# Mutations in a minibinder against MsrB

The target is peptide methionine sulfoxide reductase MsrB.

Target sequence: MAVGDSRAVGDSGAAEVTKTEDEWREQLSPEQYEVLRRKGTEAPFTGKYVYNKDTGMYRCAGCGADLFRSDTKFESGTGWPSFTEPAIAEAVETHTDTSHGMVRTEVLCRRCGGHLGHVFPDGPGPNGLRYCINSCSLEFDPST

Starting binder sequence: GIQEQIAAIEVKMGEAEVMIVKVWLKKMKYTRKIRFYEKSPSKEAARMIAKNEVEEEFFMDALDMVLLYHGQLEKRRYELRAQ

All structures and binding effects described here come from computation rather than measurement.

## Design 1: M60S

Per the model, M60S probably enhances recognition of the target. On the binder's second helix, methionine lies against target R104, whereas serine only grazes it. The shorter side chain may leave this arginine more room among its acidic partners on the binder. M60S enters the parent sequence, the best design so far and the basis for the next.

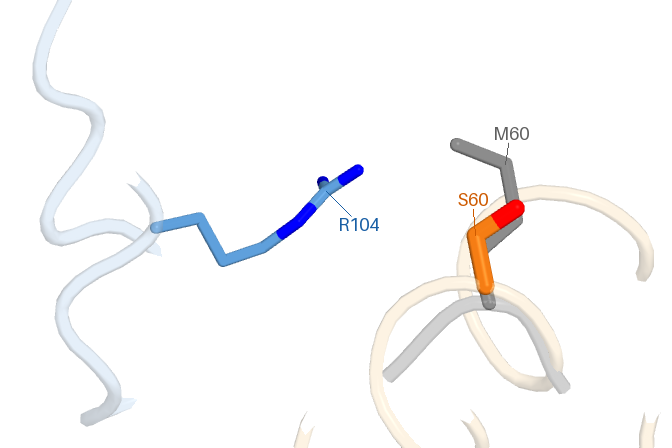
M60S beside target R104, with the old side chain in gray, the new one in orange and target residues in blue. Here and below, any dashes link polar atoms that lie close in one sampled model; the text counts only contacts that most of the models share.

## Design 2: E17Y

After E17Y, the binder is predicted to lose affinity relative to the parent sequence. Tyrosine, on the first helix, meets target F45 as glutamate does, but binder V21 loses that ring and binder L63 loses target W80. The bulky replacement may disturb the fit of its neighbors. E17 stays.

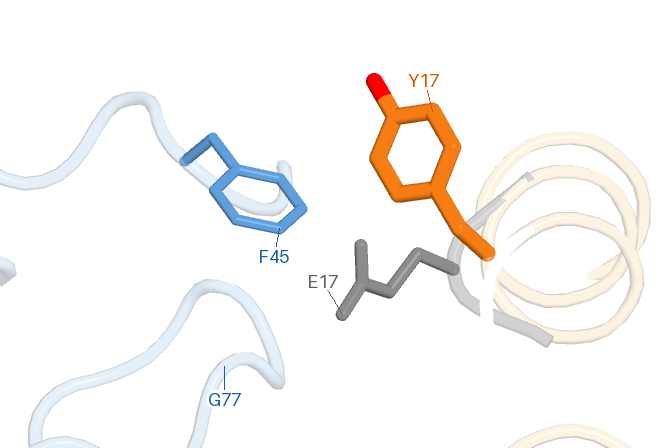
E17Y with target F45 and G77.

## Design 3: E74W

The predicted consequence of E74W is stronger binding. Glutamate, late in the second helix, rests only on target S76. Tryptophan also reaches target F74 and P124 and hydrogen-bonds to the backbone of target E75. Its broad ring and NH donor appear well suited to loops that offer both nonpolar surface and exposed backbone. Binder Y78 also settles against target P124, and binder E57 gains a hydrogen bond to target H100. E74W is carried forward.

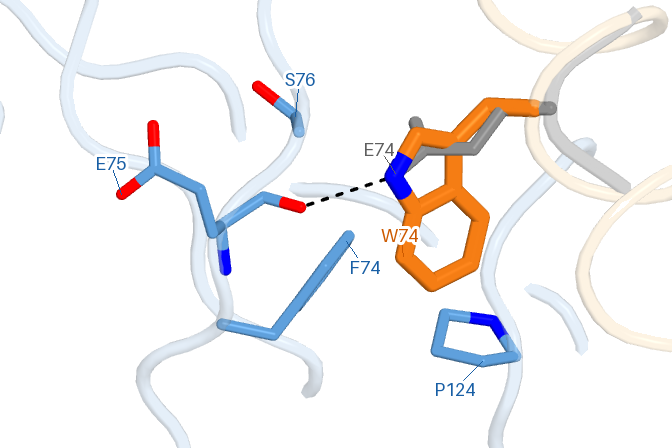
E74W with target F74, E75, S76 and P124.

## Design 4: E17Q+L67N

The model suggests that E17Q+L67N improves recognition over the parent sequence. Binder Q17 keeps target F45 and adds a hydrogen bond to the backbone of target G77. On the second helix, N67 gives up leucine's packing against target T78 and W80, retains target F120, and supplements a backbone hydrogen bond to target R130 with a further bond to that arginine.

Binder H70 regains its starting bond to the target G77 backbone, while binder E57 loses target H100. The new polar contacts plausibly outweigh the lost packing, although neither mutation can be credited alone. Both join the parent sequence.

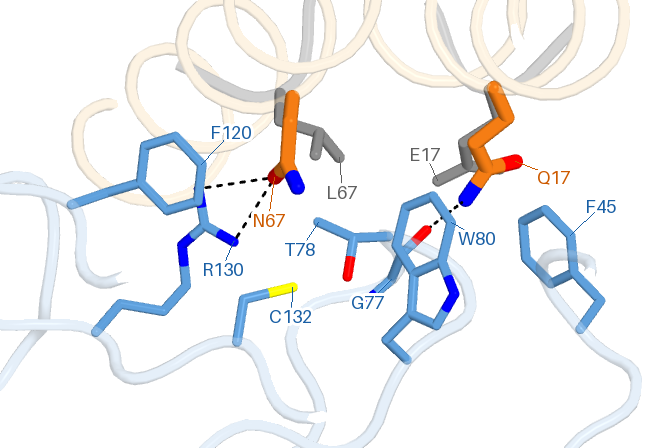
E17Q+L67N with target F45, G77, T78, W80, F120 and R130.

## Design 5: V21Y+N67W

After V21Y+N67W, a large loss of affinity is expected relative to the parent sequence. Position 21, on the first helix, exchanges target F45 for P44. Binder W67 spreads across target T41, T78, W80, F120 and C132 but forfeits hydrogen bonding to R130. Binder L63 and L68 also lose target W80 and P121, respectively. Added bulk seems a poor substitute for the displaced contacts, though either mutation could be responsible. Neither is kept.

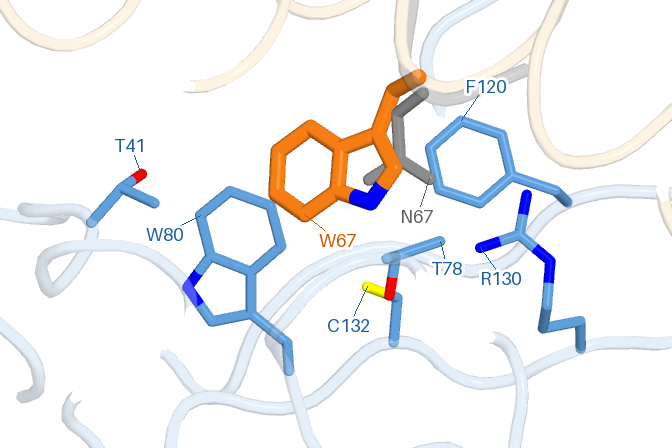
N67W with target T41, T78, W80, F120, R130 and C132.

## Design 6: K75A

The computed consequence of K75A is preserved binding. Lysine on the second helix leans against target D122, which alanine hardly reaches. Despite their opposite charges, lysine and aspartate form no modelled salt bridge here, which may explain why the contact is dispensable. The parent sequence retains K75.

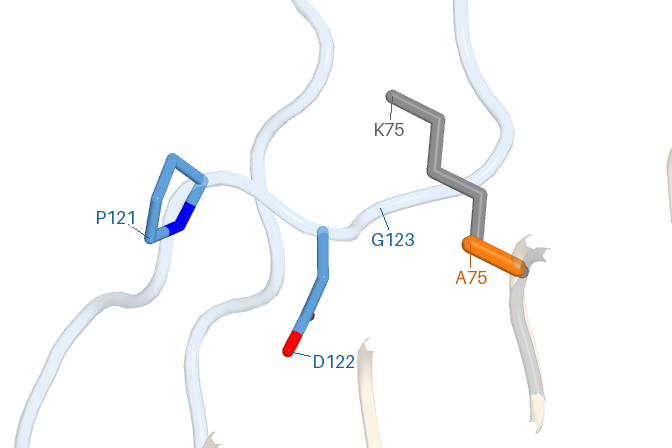
K75A with target P121, D122 and G123.

## Design 7: W24L

Per the model, W24L probably impairs recognition. This first-helix tryptophan covers the target loop from T41 to P44 and hydrogen-bonds to the backbone of T41 and E42. Leucine keeps part of the packing, but its side chain has no hydrogen-bond donor. Binder I20, V21 and L63 also lose target P44, F45 and W80, respectively, suggesting that the indole helps seat the surrounding patch. W24 stays.

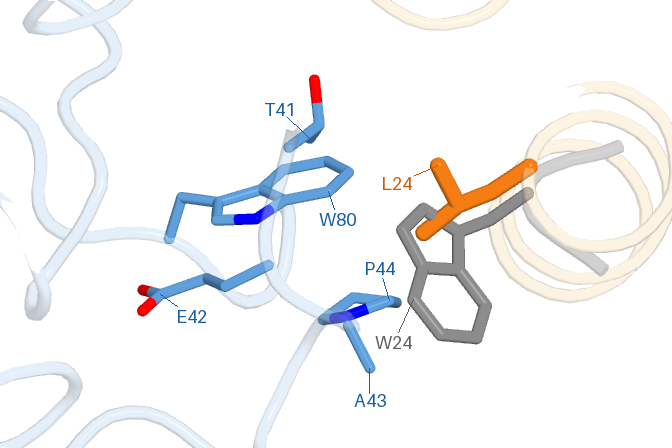
W24L with target T41, E42, A43, P44 and W80.

## Design 8: D64Y

After D64Y, predicted affinity is on a par with the parent sequence. Position 64, on the second helix, loses its salt bridge to target R104 but still lies against target M102, R104 and F120. Tyrosine adds target H118 and a hydrogen bond to the target V103 backbone. Elsewhere, binder E57 and D61 gain target H100 and M102, while binder K27 loses its bond to target T41. Gains and losses apparently cancel, and D64 is retained.

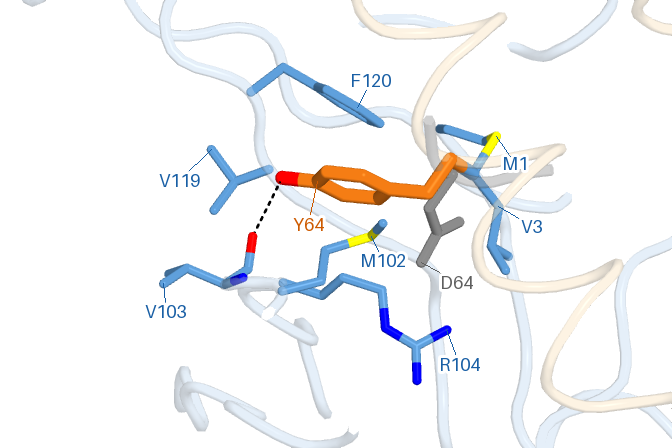
D64Y with target residues including M102, V103, R104 and F120.

## Design 9: D64Q+L68M

The expected result of D64Q+L68M is essentially unchanged binding. Glutamine gives up the salt bridge to target R104 and contact with F120, while reaching H118. Methionine, a helical turn away, keeps target F120 but not P121. Binder E57, D61 and K27 change contacts as they do with D64Y. The salt bridge again appears replaceable, but neither mutation is adopted.

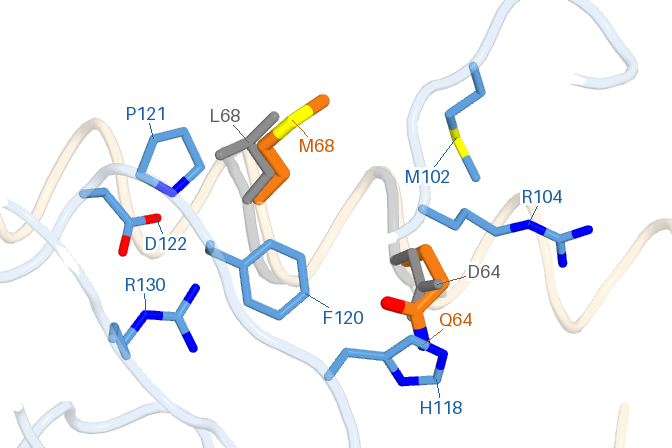
D64Q+L68M with target M102, R104, H118, F120 and P121.

## Design 10: L63Y+Y78M

According to the model, L63Y+Y78M probably impairs recognition severely. Both positions belong to the binder's second helix. Y63 keeps leucine's contact with target W80 and adds target T41, while M78 remains against target P124. Binder K27 loses its hydrogen bond to target T41. These modest changes do not explain so large a drop. The parent sequence stands.

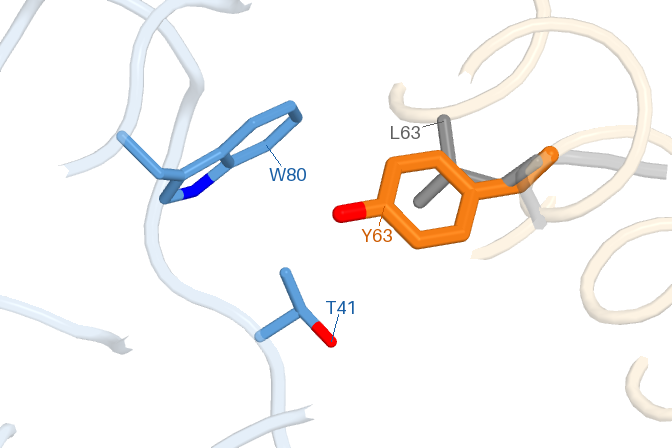
L63Y with target T41 and W80.

## Design 11: M28A

After M28A, the binder is expected to match the parent sequence in affinity. Methionine on the first helix only brushes target T41, and alanine makes no lasting contact. Binder W24 loses its packing against T41, while binder E57 bonds to target H100. Position 28 seems peripheral, and the mutation is not carried forward.

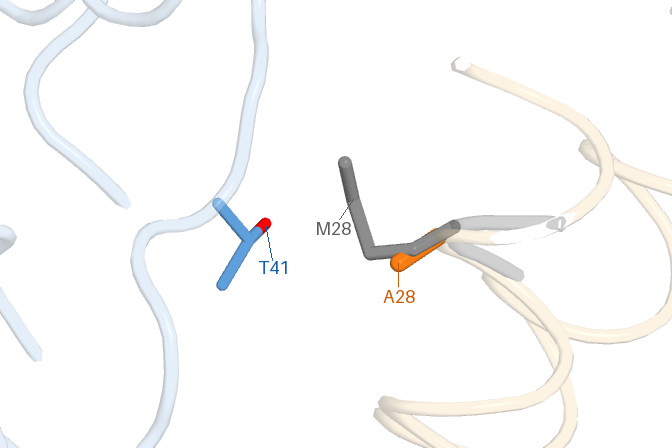
M28A with target T41.

## Design 12: S60F+L63Y

The predicted consequence of S60F+L63Y is greatly weakened binding. Phenylalanine lies against target R104 and H118, where serine makes scant contact, and tyrosine still meets target W80. Binder K27 and L68 lose target T41 and P121, respectively. L63Y is shared with design 10, which casts suspicion on it, though renewed bulk at position 60 may contribute. Both mutations are set aside.

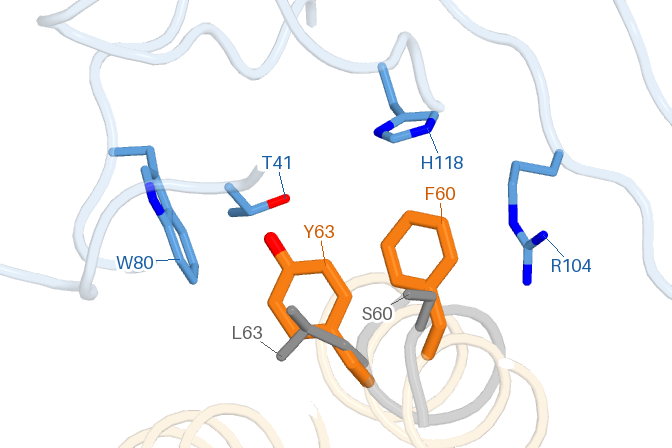
S60F+L63Y with target T41, W80, R104 and H118.

## Design 13: D61W

Per the model, D61W probably leaves recognition intact. This second-helix position trades a salt bridge with target R104 for packing against target H100 and R104 and a hydrogen bond to the H100 backbone. Binder S60 also bonds to R104, perhaps helping to compensate for the missing carboxylate. The parent sequence keeps D61.

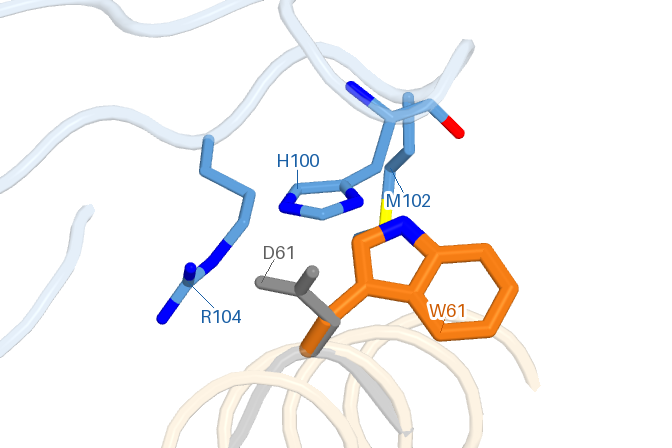
D61W with target H100, M102 and R104.

## Design 14: Q72N

After Q72N, computed affinity is about level with the parent sequence. Either amide, on the second helix, only skims target D122, so its length probably matters little. Binder L68 gains contact with D122 without evident benefit. Q72 stays.

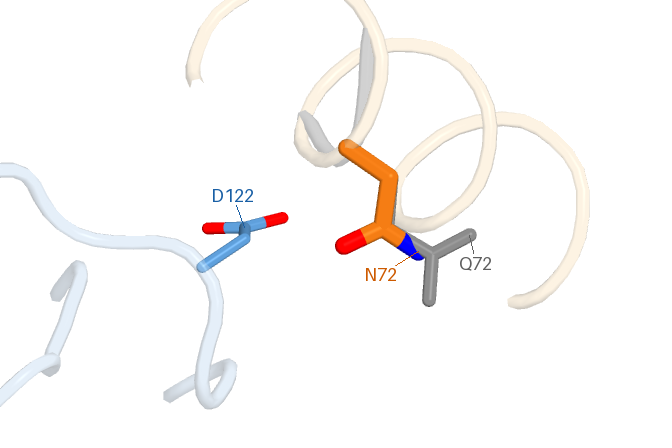
Q72N with target D122.

## Design 15: R35K+N67V

The modelled consequence of R35K+N67V is weaker binding. On the first helix, lysine preserves the salt bridge to target E34 and sheds arginine's contact with the like-charged target R38. Valine touches target W80 and F120 but loses the hydrogen bonds to R130, and binder L68 parts from target P121. Losing the R130 bonds is a plausible cause, consistent with design 5, although R35K cannot be excluded. Neither mutation is kept.

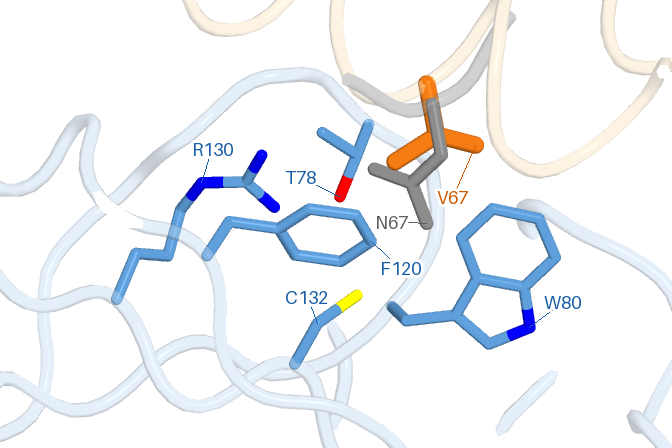
N67V with target T78, W80, F120, R130 and C132.

## Design 16: L63F+G71E

The model indicates that L63F+G71E probably impairs recognition greatly. In the parent sequence, L63 rests on target W80, and G71, further along the second helix, lies just within reach of target D122 and R130. The variant cannot be placed reliably on the target, so its contacts are unknown. Crowding at either position or repulsion from D122 is conceivable. Both mutations are dropped.

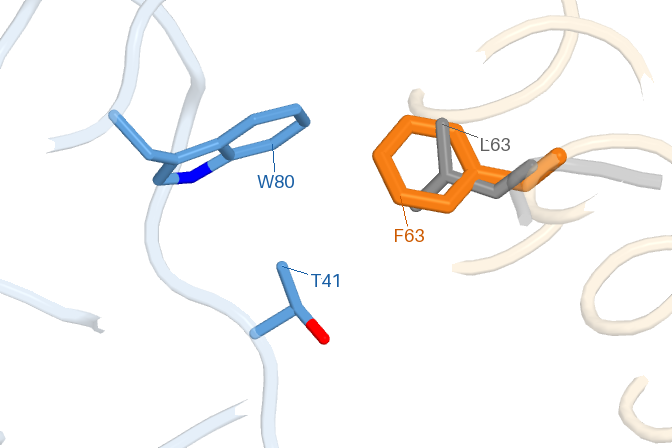
L63F with target T41 and W80, with the variant laid onto the pose of the parent sequence.

## Design 17: K27E

After K27E, the binder is predicted to have about the same affinity as the parent sequence. Lysine on the first helix hydrogen-bonds to target T41, whereas glutamate finds no stable partner. Binder S60 gains a bond to target R104. The lysine's contact appears minor or readily offset, and K27 is retained.

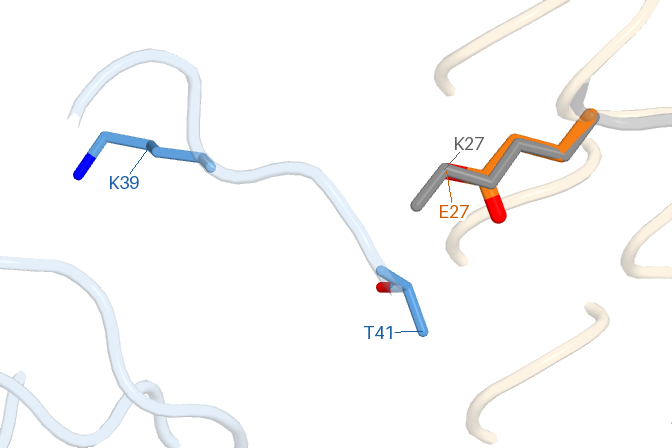
K27E with target K39 and T41.

## The final design: E17Q+M60S+L67N+E74W

Design 4, which also carries M60S and E74W, is the best of the series. It is predicted to bind far better than the starting design, and its interface is modelled with confidence.

Final binder sequence: GIQEQIAAIEVKMGEAQVMIVKVWLKKMKYTRKIRFYEKSPSKEAARMIAKNEVEEEFFSDALDMVNLYHGQLWKRRYELRAQ

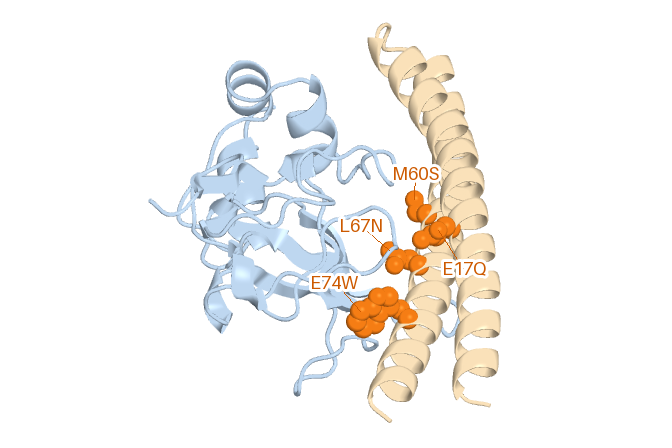
The whole final complex, with the target in pale blue, the binder in pale orange and the side chains of E17Q+M60S+L67N+E74W as orange spheres.

## What MsrB asks of a binder

The predictions favor side chains that both pack against the target's loops and hydrogen-bond to them. The clearest cases are tryptophans at binder position 24, over target T41 to P44, and position 74, against target F74, S76 and P124. Amides at binder positions 17 and 67, bonding to target G77 and R130, are favored as a pair. Aliphatic binder residues I20, V21, L63 and L68 supply packing against target P44, F45, W80 and F120.

Near target R104, serine is preferred to methionine at binder position 60. Binder D61 and D64 form salt bridges there, but either can give way to an aromatic residue with new contacts at little predicted cost. Binder R35 and E38 pair with target E34 and R38, though their individual value is untested. Binder positions 27, 28, 72 and 75 tolerate the substitutions tried.

The predictions disfavor tyrosine at binder position 17 and leucine at 24. On the evidence of paired mutations only, they also argue against aromatic rings at 63 and nonpolar replacements for N67. Overall, they favor hydrogen bonding to the target's loops with the neighboring packing preserved, rather than added bulk alone.